# Design review: an antibody Fv against a staphylococcal cyclophilin-like protein

The target was a cyclophilin-like domain-containing protein from Staphylococcus.

Target sequence: MTHISLTIQDKTYDATLYDNPTTHQLSTLLPLTITMNELHGNEKYHTLDTTLPTNAEAVRTIKTGDFMLYGDNTLVLFYQDFSTPYTYTKLGKLNDTTDLENLLGHGNVTITISKAE

Starting Fv, numbered sequentially along each chain: VH: EVQLVESGGGLVQPGGSLRLSCVASGLTISKYSFSWVRQAPGKGLEWVSAISGNGGNTYYSDSVKGRFTISRDSSMNTLYLQMDSLRVEDTAVYFCARGFGLSDSGRRRALLTFKYWGQGTLVTVSS VL: QSVVTQPPSVSAAPGQKVTISCSGGSFDLGGLVVSWYQQLPGTAPKLLIYDDDVRPSGIPDRFSGSKSGTSATLDITGLQTGDEADYYCGTDDRYAFYYVFGGGTKLTVL

Backbone model:
């Protein structure tokens, strides 16, 4: 289990990465400042210029704060609870999601992902 | 009863413009994603454009990007497709189609699966 | 630009079963969501299957969908003459923001 930080505007969220080949390779890209695009009031996504290892599975249920990979290059941060037919590789989750939706808003948002101190 | 009724089709010359309308009844269009889907005579279905219910984001196939504009007027419960710089290959029946919303399955998703369809309006682009 | 392919036609006798494929070739469909549509002659399409294998209310259970690897299928059992139609698969790539239909399959009931 690896701890990372997601900084949105001036607020930092602590997140826990699962231990798998995907998260090991993602960690080599940190720190990463990305503009994440909005999808339908549910999630933010960003397509990387590179690919990551995949182990996509039918997750069925999404929880606010879940952090996942779609395909081999798209990072997804979820901020709503819902059911999904899509498959994802699990990356991790935010440990505390207080005010997350309000802070993310419903437009594009810039997020910095870094290793936790 | 949910109904989608397209109008505004007709004969137009290449380079011309048309605006299609899709009037919805039995639902509130701002709660759902909508798409235009076309079918050239004797051909298969082709997705053209979509507008999301939440936020009103717009999306286009590569074949129409830059020439077509999807929009809606929530007060009139009407979806529009403005078609500019029309070409012969745009000749088709144009369908208005509704994707899934929150109330359909208790799910939130991209919503480009089309549950309701209008009967279509024919656009003919010919000299 | 994902392309899915369908056989152009299939046929079988009344009461029989047909399987209509929707193939990504070497492309894995596991990350996409597949739907199936029926289009009777002269009519608008009708949704038969969504979310790979879910029937909307009002669709008989003799219609079923599945997806595995690079292929999705629509199975129709107990064929009836009223099932003569064109059948389209459609694929939804959540973050690519476009929808792709297969080329369609004409079902003839002989």
């Amino acid at each position: 289990m690896t701890h990372i930080s997601l900084t949105i505007q001036d607020k930092t969220y602590d997140a826990t990465l699962y231990d798998n080949p995907t998260t090991h390779q993602l960690s080599t890209l940190l720190p990463l400042t990305i503009t994440m695009n909005e999808l339908h009031g549910n999630e933010k996504y960003h397509t990387l210029d590179t690919t990551l290892p995949t182990n996509a599975e039918a997750v069925r249920t999404i929880k606010t704060g879940d952090f996942m990979l779609y395909g081999d290059n798209t990072l997804v941060l979820f901020y709503q609870d819902f059911s999904t037919p899509y498959t994802y590789t699990k990356l991790g989750k935010l440990n505390d999601t207080t005010d997350l939706e309000n802070l993310l808003g419903h437009g594009n948002v810039t997020i910095t992902i870094s290793k936790a101190e | 009863e949910v109904q989608l009724v397209e109008s505004g089709g007709g004969l137009v010359q290449p380079g011309g413009s048309l605006r299609l309308s899709c009037v919805a009844s039995g639902l509130t269009i701002s709660k759902y994603s909508f798409s235009w889907v076309r079918q050239a005579p004797g051909k298969g279905l082709e997705w053209v454009s979509a507008i999301s219910g939440n936020g009103g984001n717009t999306y286009y196939s590569d074949s129409v990007k830059g020439r077509f504009t999807i929009s809606r007027d929530s007060s009139m419960n009407t979806l529009y497709l403005q078609m500019d710089s029309l070409r012969v290959e745009d000749t088709a029946v144009y369908f208005c189609a509704r994707g899934f919303g929150l109330s359909d399955s208790g799910r939130r998703r991209a919503l480009l699966t089309f549950k309701y369809w209008g009967q279509g309006t024919l656009v003919t682009v010919s000299s | 630009q994902s392309v899915v392919t369908q056989p152009p036609s299939v046929s079988a006798a009344p009461g029989q079963k047909v399987t209509i494929s929707c193939s990504g070739g070497s492309f894995d469909l596991g990350g996409l969501v597949v739907s199936w549509y029926q289009q009777l002659p002269g009519t608008a399409p009708k949704l038969l299957i969504y979310d790979d294998d879910v029937r909307p209310s009002g669709i008989p259970d003799r219609f079923s969908g599945s997806k595995s690897g690079t292929s999705a299928t629509l199975d129709i059992t107990g064929l009836q003459t009223g099932d003569e139609a064109d059948y389209y698969c459609g694929t939804d790539d959540r973050y690519a923001f476009y929808y792709v239909f297969g080329g369609g399959t004409k079902l003839t009931v002989l």

Every structure described here, and every gain, loss or lack of change in binding, was computed rather than measured.

## Step 1: Heavy-chain L102Y and R108Y, light-chain G31N

Together, heavy-chain L102Y and R108Y and light-chain G31N were predicted to improve binding over the starting design, and the variant became the incumbent. In CDR-H3, R108 had rested against target N42, whereas Y108 lay against target P85 and Y86, whose rings suit an aromatic partner. In CDR-L1, N31 kept the glycine's backbone hydrogen bond to target Y70 and added a hydrogen bond to target T87. Heavy-chain position 102 made no lasting contact before or after. No single mutation could be given the credit.

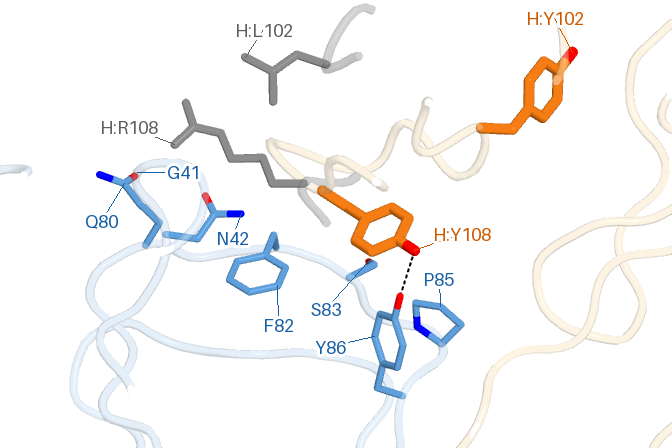
Heavy-chain R108Y and L102Y, with old side chains in gray, new ones in orange and target residues, including N42, P85 and Y86, in blue. Here and below, any dashes link polar atoms that lie close in one sampled model; the text follows the consensus of the predictions, so the two can differ.

## Step 2: Heavy-chain Y108F, light-chain N31Y

Heavy-chain Y108F with light-chain N31Y left computed binding about level, so the incumbent stayed. Light-chain Y31 traded the hydrogen bond to target T87 for one to T54 and packed against target A56, Y70 and G71. Heavy-chain F108, however, left target P85 and Y86 and only grazed H40 and N42. A gain at one site may have offset a loss at the other.

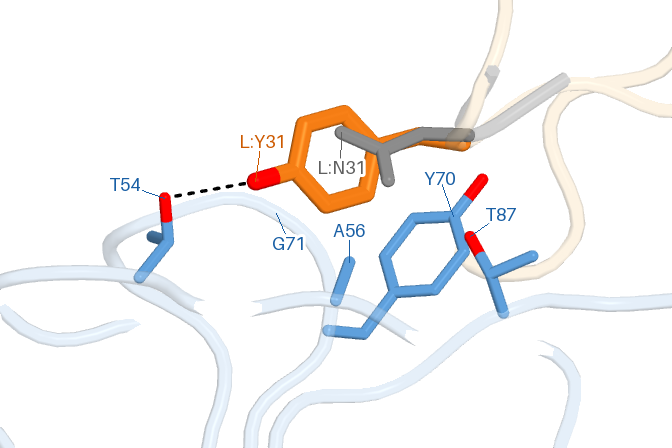
Light-chain N31Y with target T54, A56, Y70, G71 and T87.

## Step 3: Light-chain D92V

Computed binding went down with light-chain D92V, which was dropped. The CDR-L3 aspartate had hydrogen-bonded to target Y86. Valine has no polar side-chain atoms and scarcely reached that tyrosine, so the missing bond was the likely cost.

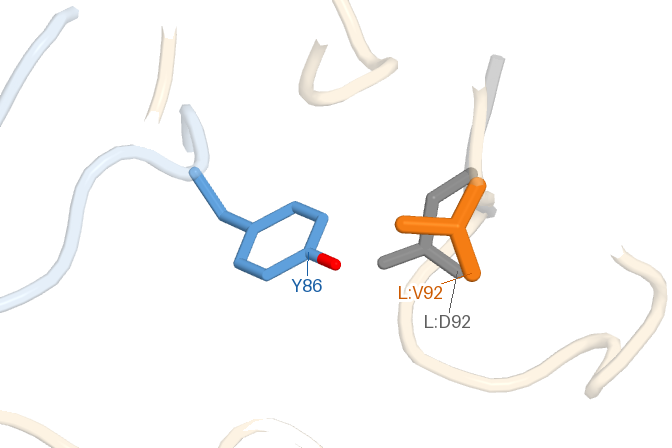
Light-chain D92V beside target Y86.

## Step 4: Heavy-chain N57Y, light-chain L32G

Heavy-chain N57Y and light-chain L32G gave a better predicted binder, and both were carried forward. Heavy-chain position 57, in CDR-H2, had no stable contact in either form. Light-chain L32 had brushed target Y70, and G32 brushed Y70 and Y86.

The clearer changes lay elsewhere. Heavy-chain Y108 gained packing against target F82, light-chain D92 against target Y86, and light-chain R94 against target Y70, although light-chain D93 lost its hydrogen bond to that same Y70. Removing the leucine may have let neighboring residues settle closer, but neither mutation was tested alone.

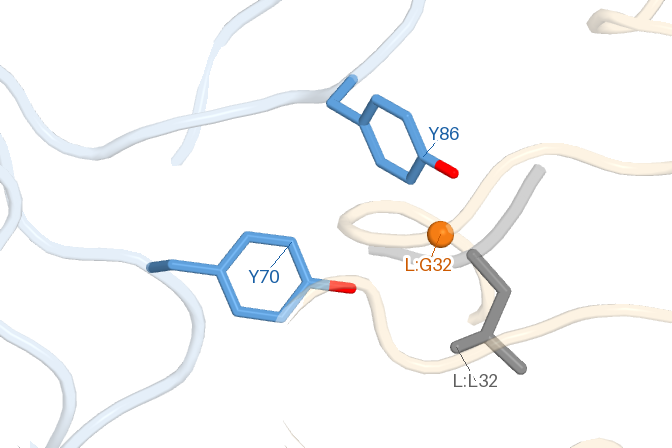
Light-chain L32G with target Y70 and Y86.

## Step 5: Light-chain V33M and R94H

The light-chain pair V33M and R94H was predicted to impair binding and was not kept. In CDR-L1, M33 covered target P85 and Y86 as valine had. In CDR-L3, H94 still lay against target Y70 and Y86 and gained a hydrogen bond to Y88. It lacked the arginine's salt bridge to target E43, packing against L39 and backbone bond to Y70. The pose shifted, bringing CDR-H2 against target H40, G41 and N42. Histidine is shorter and mostly uncharged, making the lost salt bridge a plausible, though unisolated, cause.

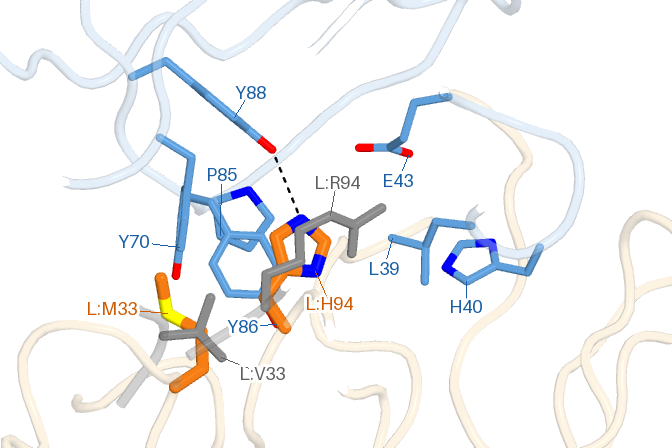
Light-chain R94H and V33M with target residues including L39, E43, Y70, P85 and Y86.

## Step 6: Light-chain Y95L

With light-chain Y95L, computed binding went down sharply, and the incumbent stood. This CDR-L3 tyrosine had nestled among target L39, E43, Y45, Y70, T74, V76 and Y88, mostly strand residues, and hydrogen-bonded to E43 and Y88. Leucine reached only target Y45, Y70 and T74. The Fv shifted, and new packing of heavy-chain Y57 and Y59 against target H40 did not compensate. Leucine was probably too short and too nonpolar for this site.

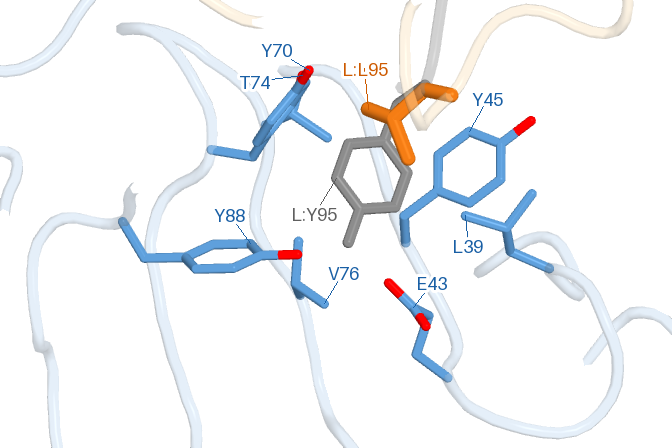
Light-chain Y95L among target L39, E43, Y45, Y70, T74, V76 and Y88.

## Step 7: Heavy-chain L111V, light-chain R94A and Y95N

Combining heavy-chain L111V with light-chain R94A and Y95N made a far poorer predicted binder, which was discarded. The variant could not be placed reliably on the target, so its contacts were unknown. Heavy-chain L111 had only skimmed target H40, whereas both light-chain residues had packed broadly and engaged target E43. Shortening those two side chains was the likelier source of harm.

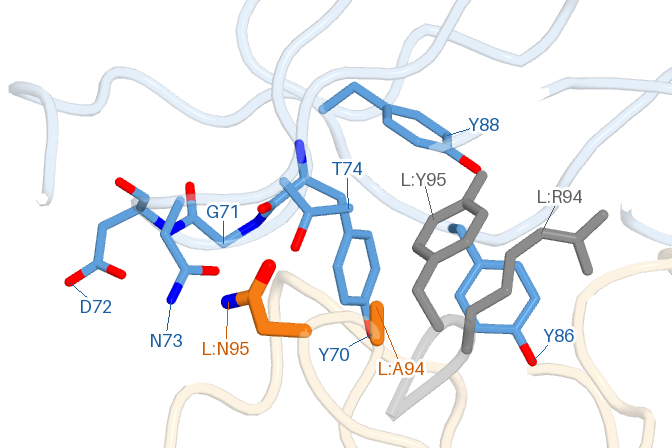
Light-chain Y95N and R94A, laid onto the earlier design's pose, with target residues including Y70, T74, Y86 and Y88.

## Step 8: Heavy-chain R107T and L111S, light-chain D93G

Heavy-chain R107T and L111S plus light-chain D93G were predicted to impair binding severely, and none was retained. In CDR-H3, T107 met target F82 and S111 met target Y86, replacing marginal contacts, but light-chain G93 gave up the aspartate's packing against target Y70. As the pose moved, light-chain G30 lost its backbone bond to target T87, and light-chain R94 lost its packing against target L39 and backbone bond to Y70. The added heavy-chain contacts apparently could not replace the light chain's hold.

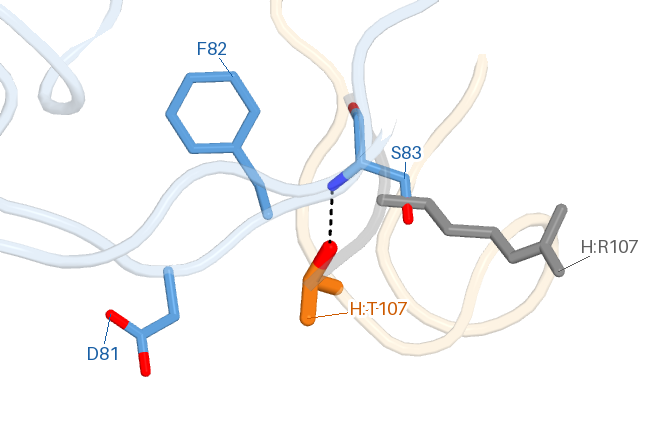
Heavy-chain R107T with target D81, F82 and S83, the old binder laid onto the new pose.

## Step 9: Light-chain G30N, D52S and Y95L

The light-chain mutations G30N, D52S and Y95L sent computed binding far down, leaving the incumbent in place. No trustworthy pose emerged. Previously, light-chain G30 had bonded through its backbone to target T87, and light-chain D52 had grazed target P85. Y95L alone had caused a large predicted loss in step 6 and could account for this one, leaving the effects of the other mutations unresolved.

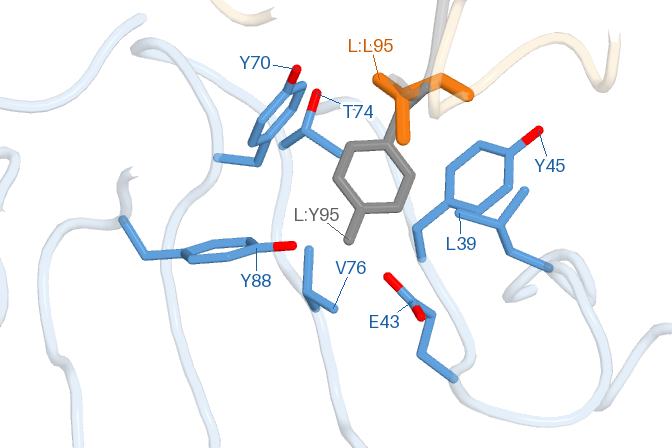
Light-chain Y95L with target residues including E43, Y45, Y70 and Y88.

## Step 10: Light-chain D93R

Light-chain D93R produced a poorer predicted binder and was set aside. The CDR-L3 aspartate had rested against target Y70, which arginine hardly touched. The longer, oppositely charged side chain seemed to fit less well, though size and charge could not be separated.

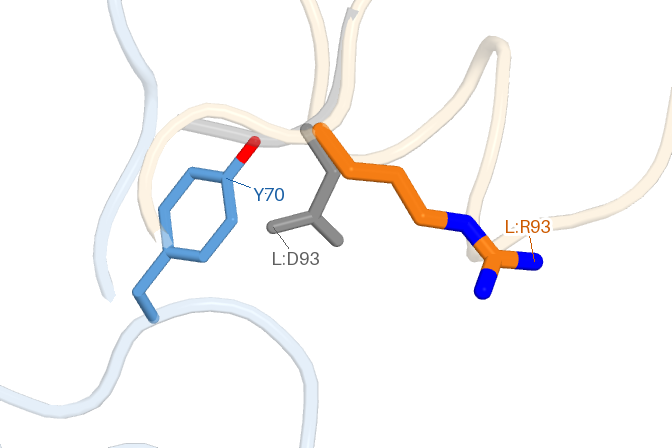
Light-chain D93R beside target Y70.

## Step 11: Light-chain Y95F

Light-chain Y95F was predicted to impair binding greatly, so tyrosine stayed. Phenylalanine preserved the packing against target L39, E43, Y45, Y70, T74 and V76, but lost the hydrogen bonds to E43 and Y88 and the packing against Y88. Because only the hydroxyl was removed, this was the cleanest evidence that the site needed a polar tip as well as a ring. Covering the target's E43 carboxylate without that partner was probably costly.

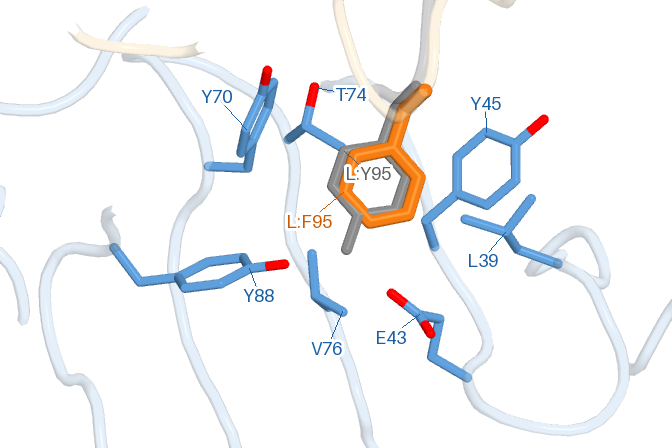
Light-chain Y95F among target L39, E43, Y45, Y70, T74, V76 and Y88.

## Step 12: Light-chain D52N

Computed binding went up with light-chain D52N, which joined the incumbent. This CDR-L2 position only brushed target P85 before and after, so its own contacts did not explain the gain. Elsewhere, heavy-chain R109 came to rest against target H40, and light-chain N31 gained a hydrogen bond to the backbone of target G71. Removing a negative charge at nearly constant size may have helped indirectly.

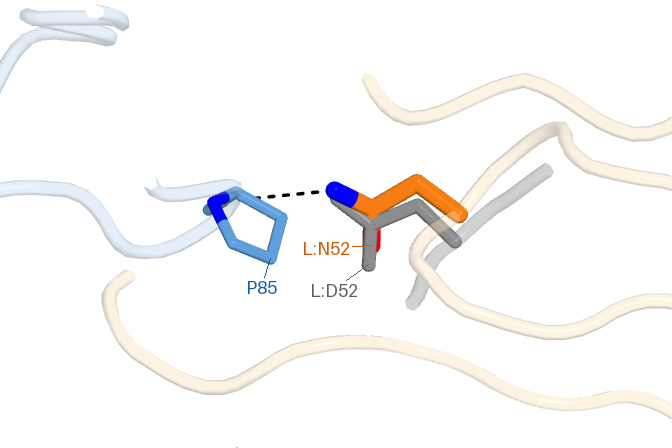
Light-chain D52N beside target P85.

## Step 13: Heavy-chain S103D and R107E, light-chain D51F

A variant carrying heavy-chain S103D and R107E with light-chain D51F was a poorer predicted binder and was not adopted. In CDR-H3, position 103 remained without a lasting contact, while E107 newly met target S83. In CDR-L2, F51 lay against target P85 as aspartate had. Heavy-chain Y57 gained contacts, and light-chain N31 formed a backbone bond to target Y70. However, light-chain G30 lost its bond to target T87, and N31 lost those to the target backbone at G71 and T87. That disturbance of CDR-L1 may have outweighed the gains.

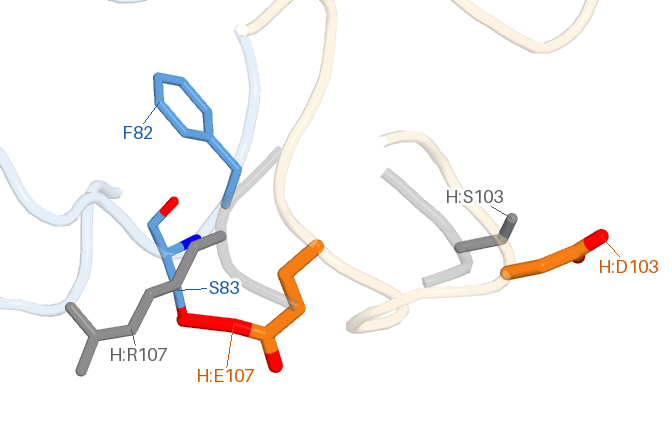
Heavy-chain R107E and S103D with target F82 and S83, the old binder laid onto the new pose.

## Step 14: Light-chain F97N

After light-chain F97N, computed binding went down steeply, and the incumbent was kept. This CDR-L3 phenylalanine had touched target L39 in the starting design but had no persistent contact in the incumbent. Asparagine added a hydrogen bond to target Y45, yet heavy-chain R109 lost its packing against target H40, light-chain N31 its bond to target G71, and light-chain D93 its packing against target Y70. The ring may have supported the binding loops from within the Fv.

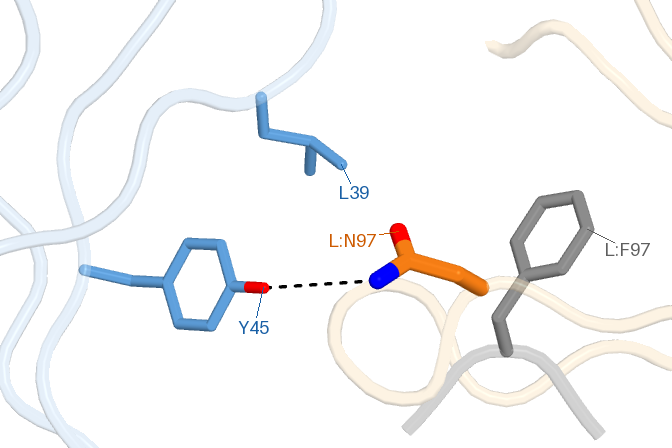
Light-chain F97N with target L39 and Y45.

## Step 15: Light-chain G30L and F97N

Pairing light-chain G30L with F97N gave a much poorer predicted binder, and neither mutation was kept. Light-chain L30 preserved the backbone bond to target T87, while N97 only skimmed target L39 and Y45. Again, light-chain N31 lost its bond to target G71 and light-chain D93 its packing against target Y70. The resemblance to step 14 pointed to F97N, with no rescue by G30L.

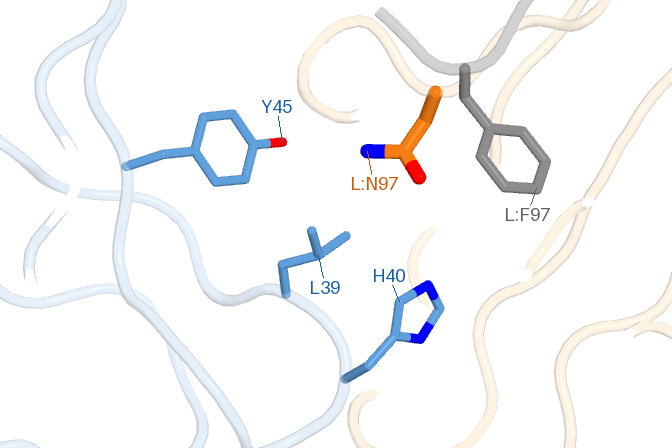
Light-chain F97N with target L39, H40 and Y45.

## Step 16: Heavy-chain R107E, light-chain D51F

Heavy-chain R107E and light-chain D51F, now without heavy-chain S103D, were predicted to impair binding and were rejected. Heavy-chain position 107 held no stable contact in either form, and light-chain F51 stayed against target P85. Light-chain N31 gained a backbone bond to target Y70 but lost hydrogen bonds to T87, and heavy-chain R109 no longer packed against target H40. As in step 13, the cost appeared indirect and could not be assigned to either mutation.

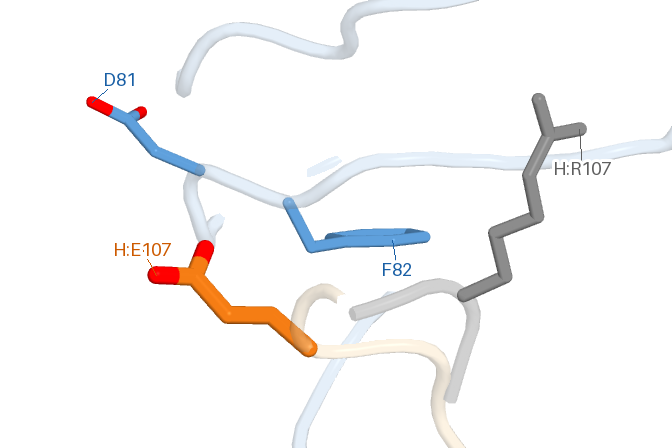
Heavy-chain R107E with target D81 and F82, the old binder laid onto the new pose.

## The resulting design

The incumbent from step 12 was the best overall, and a far better predicted binder than the start, with a confidently modelled interface. It carried heavy-chain N57Y, L102Y and R108Y and light-chain G31N, L32G and D52N.

Final Fv: VH: EVQLVESGGGLVQPGGSLRLSCVASGLTISKYSFSWVRQAPGKGLEWVSAISGNGGYTYYSDSVKGRFTISRDSSMNTLYLQMDSLRVEDTAVYFCARGFGYSDSGRYRALLTFKYWGQGTLVTVSS VL: QSVVTQPPSVSAAPGQKVTISCSGGSFDLGNGVVSWYQQLPGTAPKLLIYDNDVRPSGIPDRFSGSKSGTSATLDITGLQTGDEADYYCGTDDRYAFYYVFGGGTKLTVL

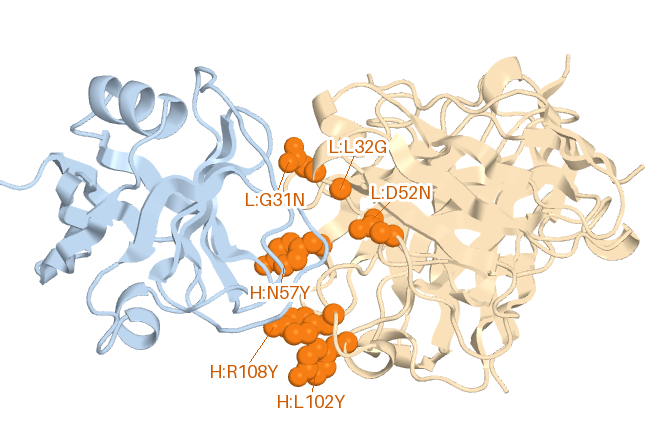
The whole final complex, with the target in pale blue, the binder in pale orange and side chains that differ from the start as orange spheres.

## What the predictions favored

The predictions favored an interface carried by the light chain, above all CDR-L3. Light-chain position 95 called for tyrosine, with its ring against the target's strands and its hydroxyl bonded to target E43 and Y88. Arginine was preferred at light-chain 94, where it reached target E43, although it was never replaced alone. Aspartates suited light-chain 92 and 93, against target Y86 and Y70 respectively, and phenylalanine suited light-chain 97, perhaps as internal support.

Around that core, the favored design bonded light-chain G30 and N31 to target T87 and set light-chain V33 and D51 against target P85. It had glycine at light-chain 32, and neutral asparagine at light-chain 52 was the only predicted gain traced to a single mutation. Heavy-chain R109 supplied hydrogen bonds to target H40 and N42.

The predictions argued most strongly against losing the ring or hydroxyl of light-chain Y95 or putting asparagine at light-chain 97. They also disfavored light-chain D92V and D93R, and heavy-chain R107E combined with light-chain D51F. Shifted poses that gained heavy-chain contacts near target H40 while giving up CDR-L3 contacts were consistently poorer predicted binders.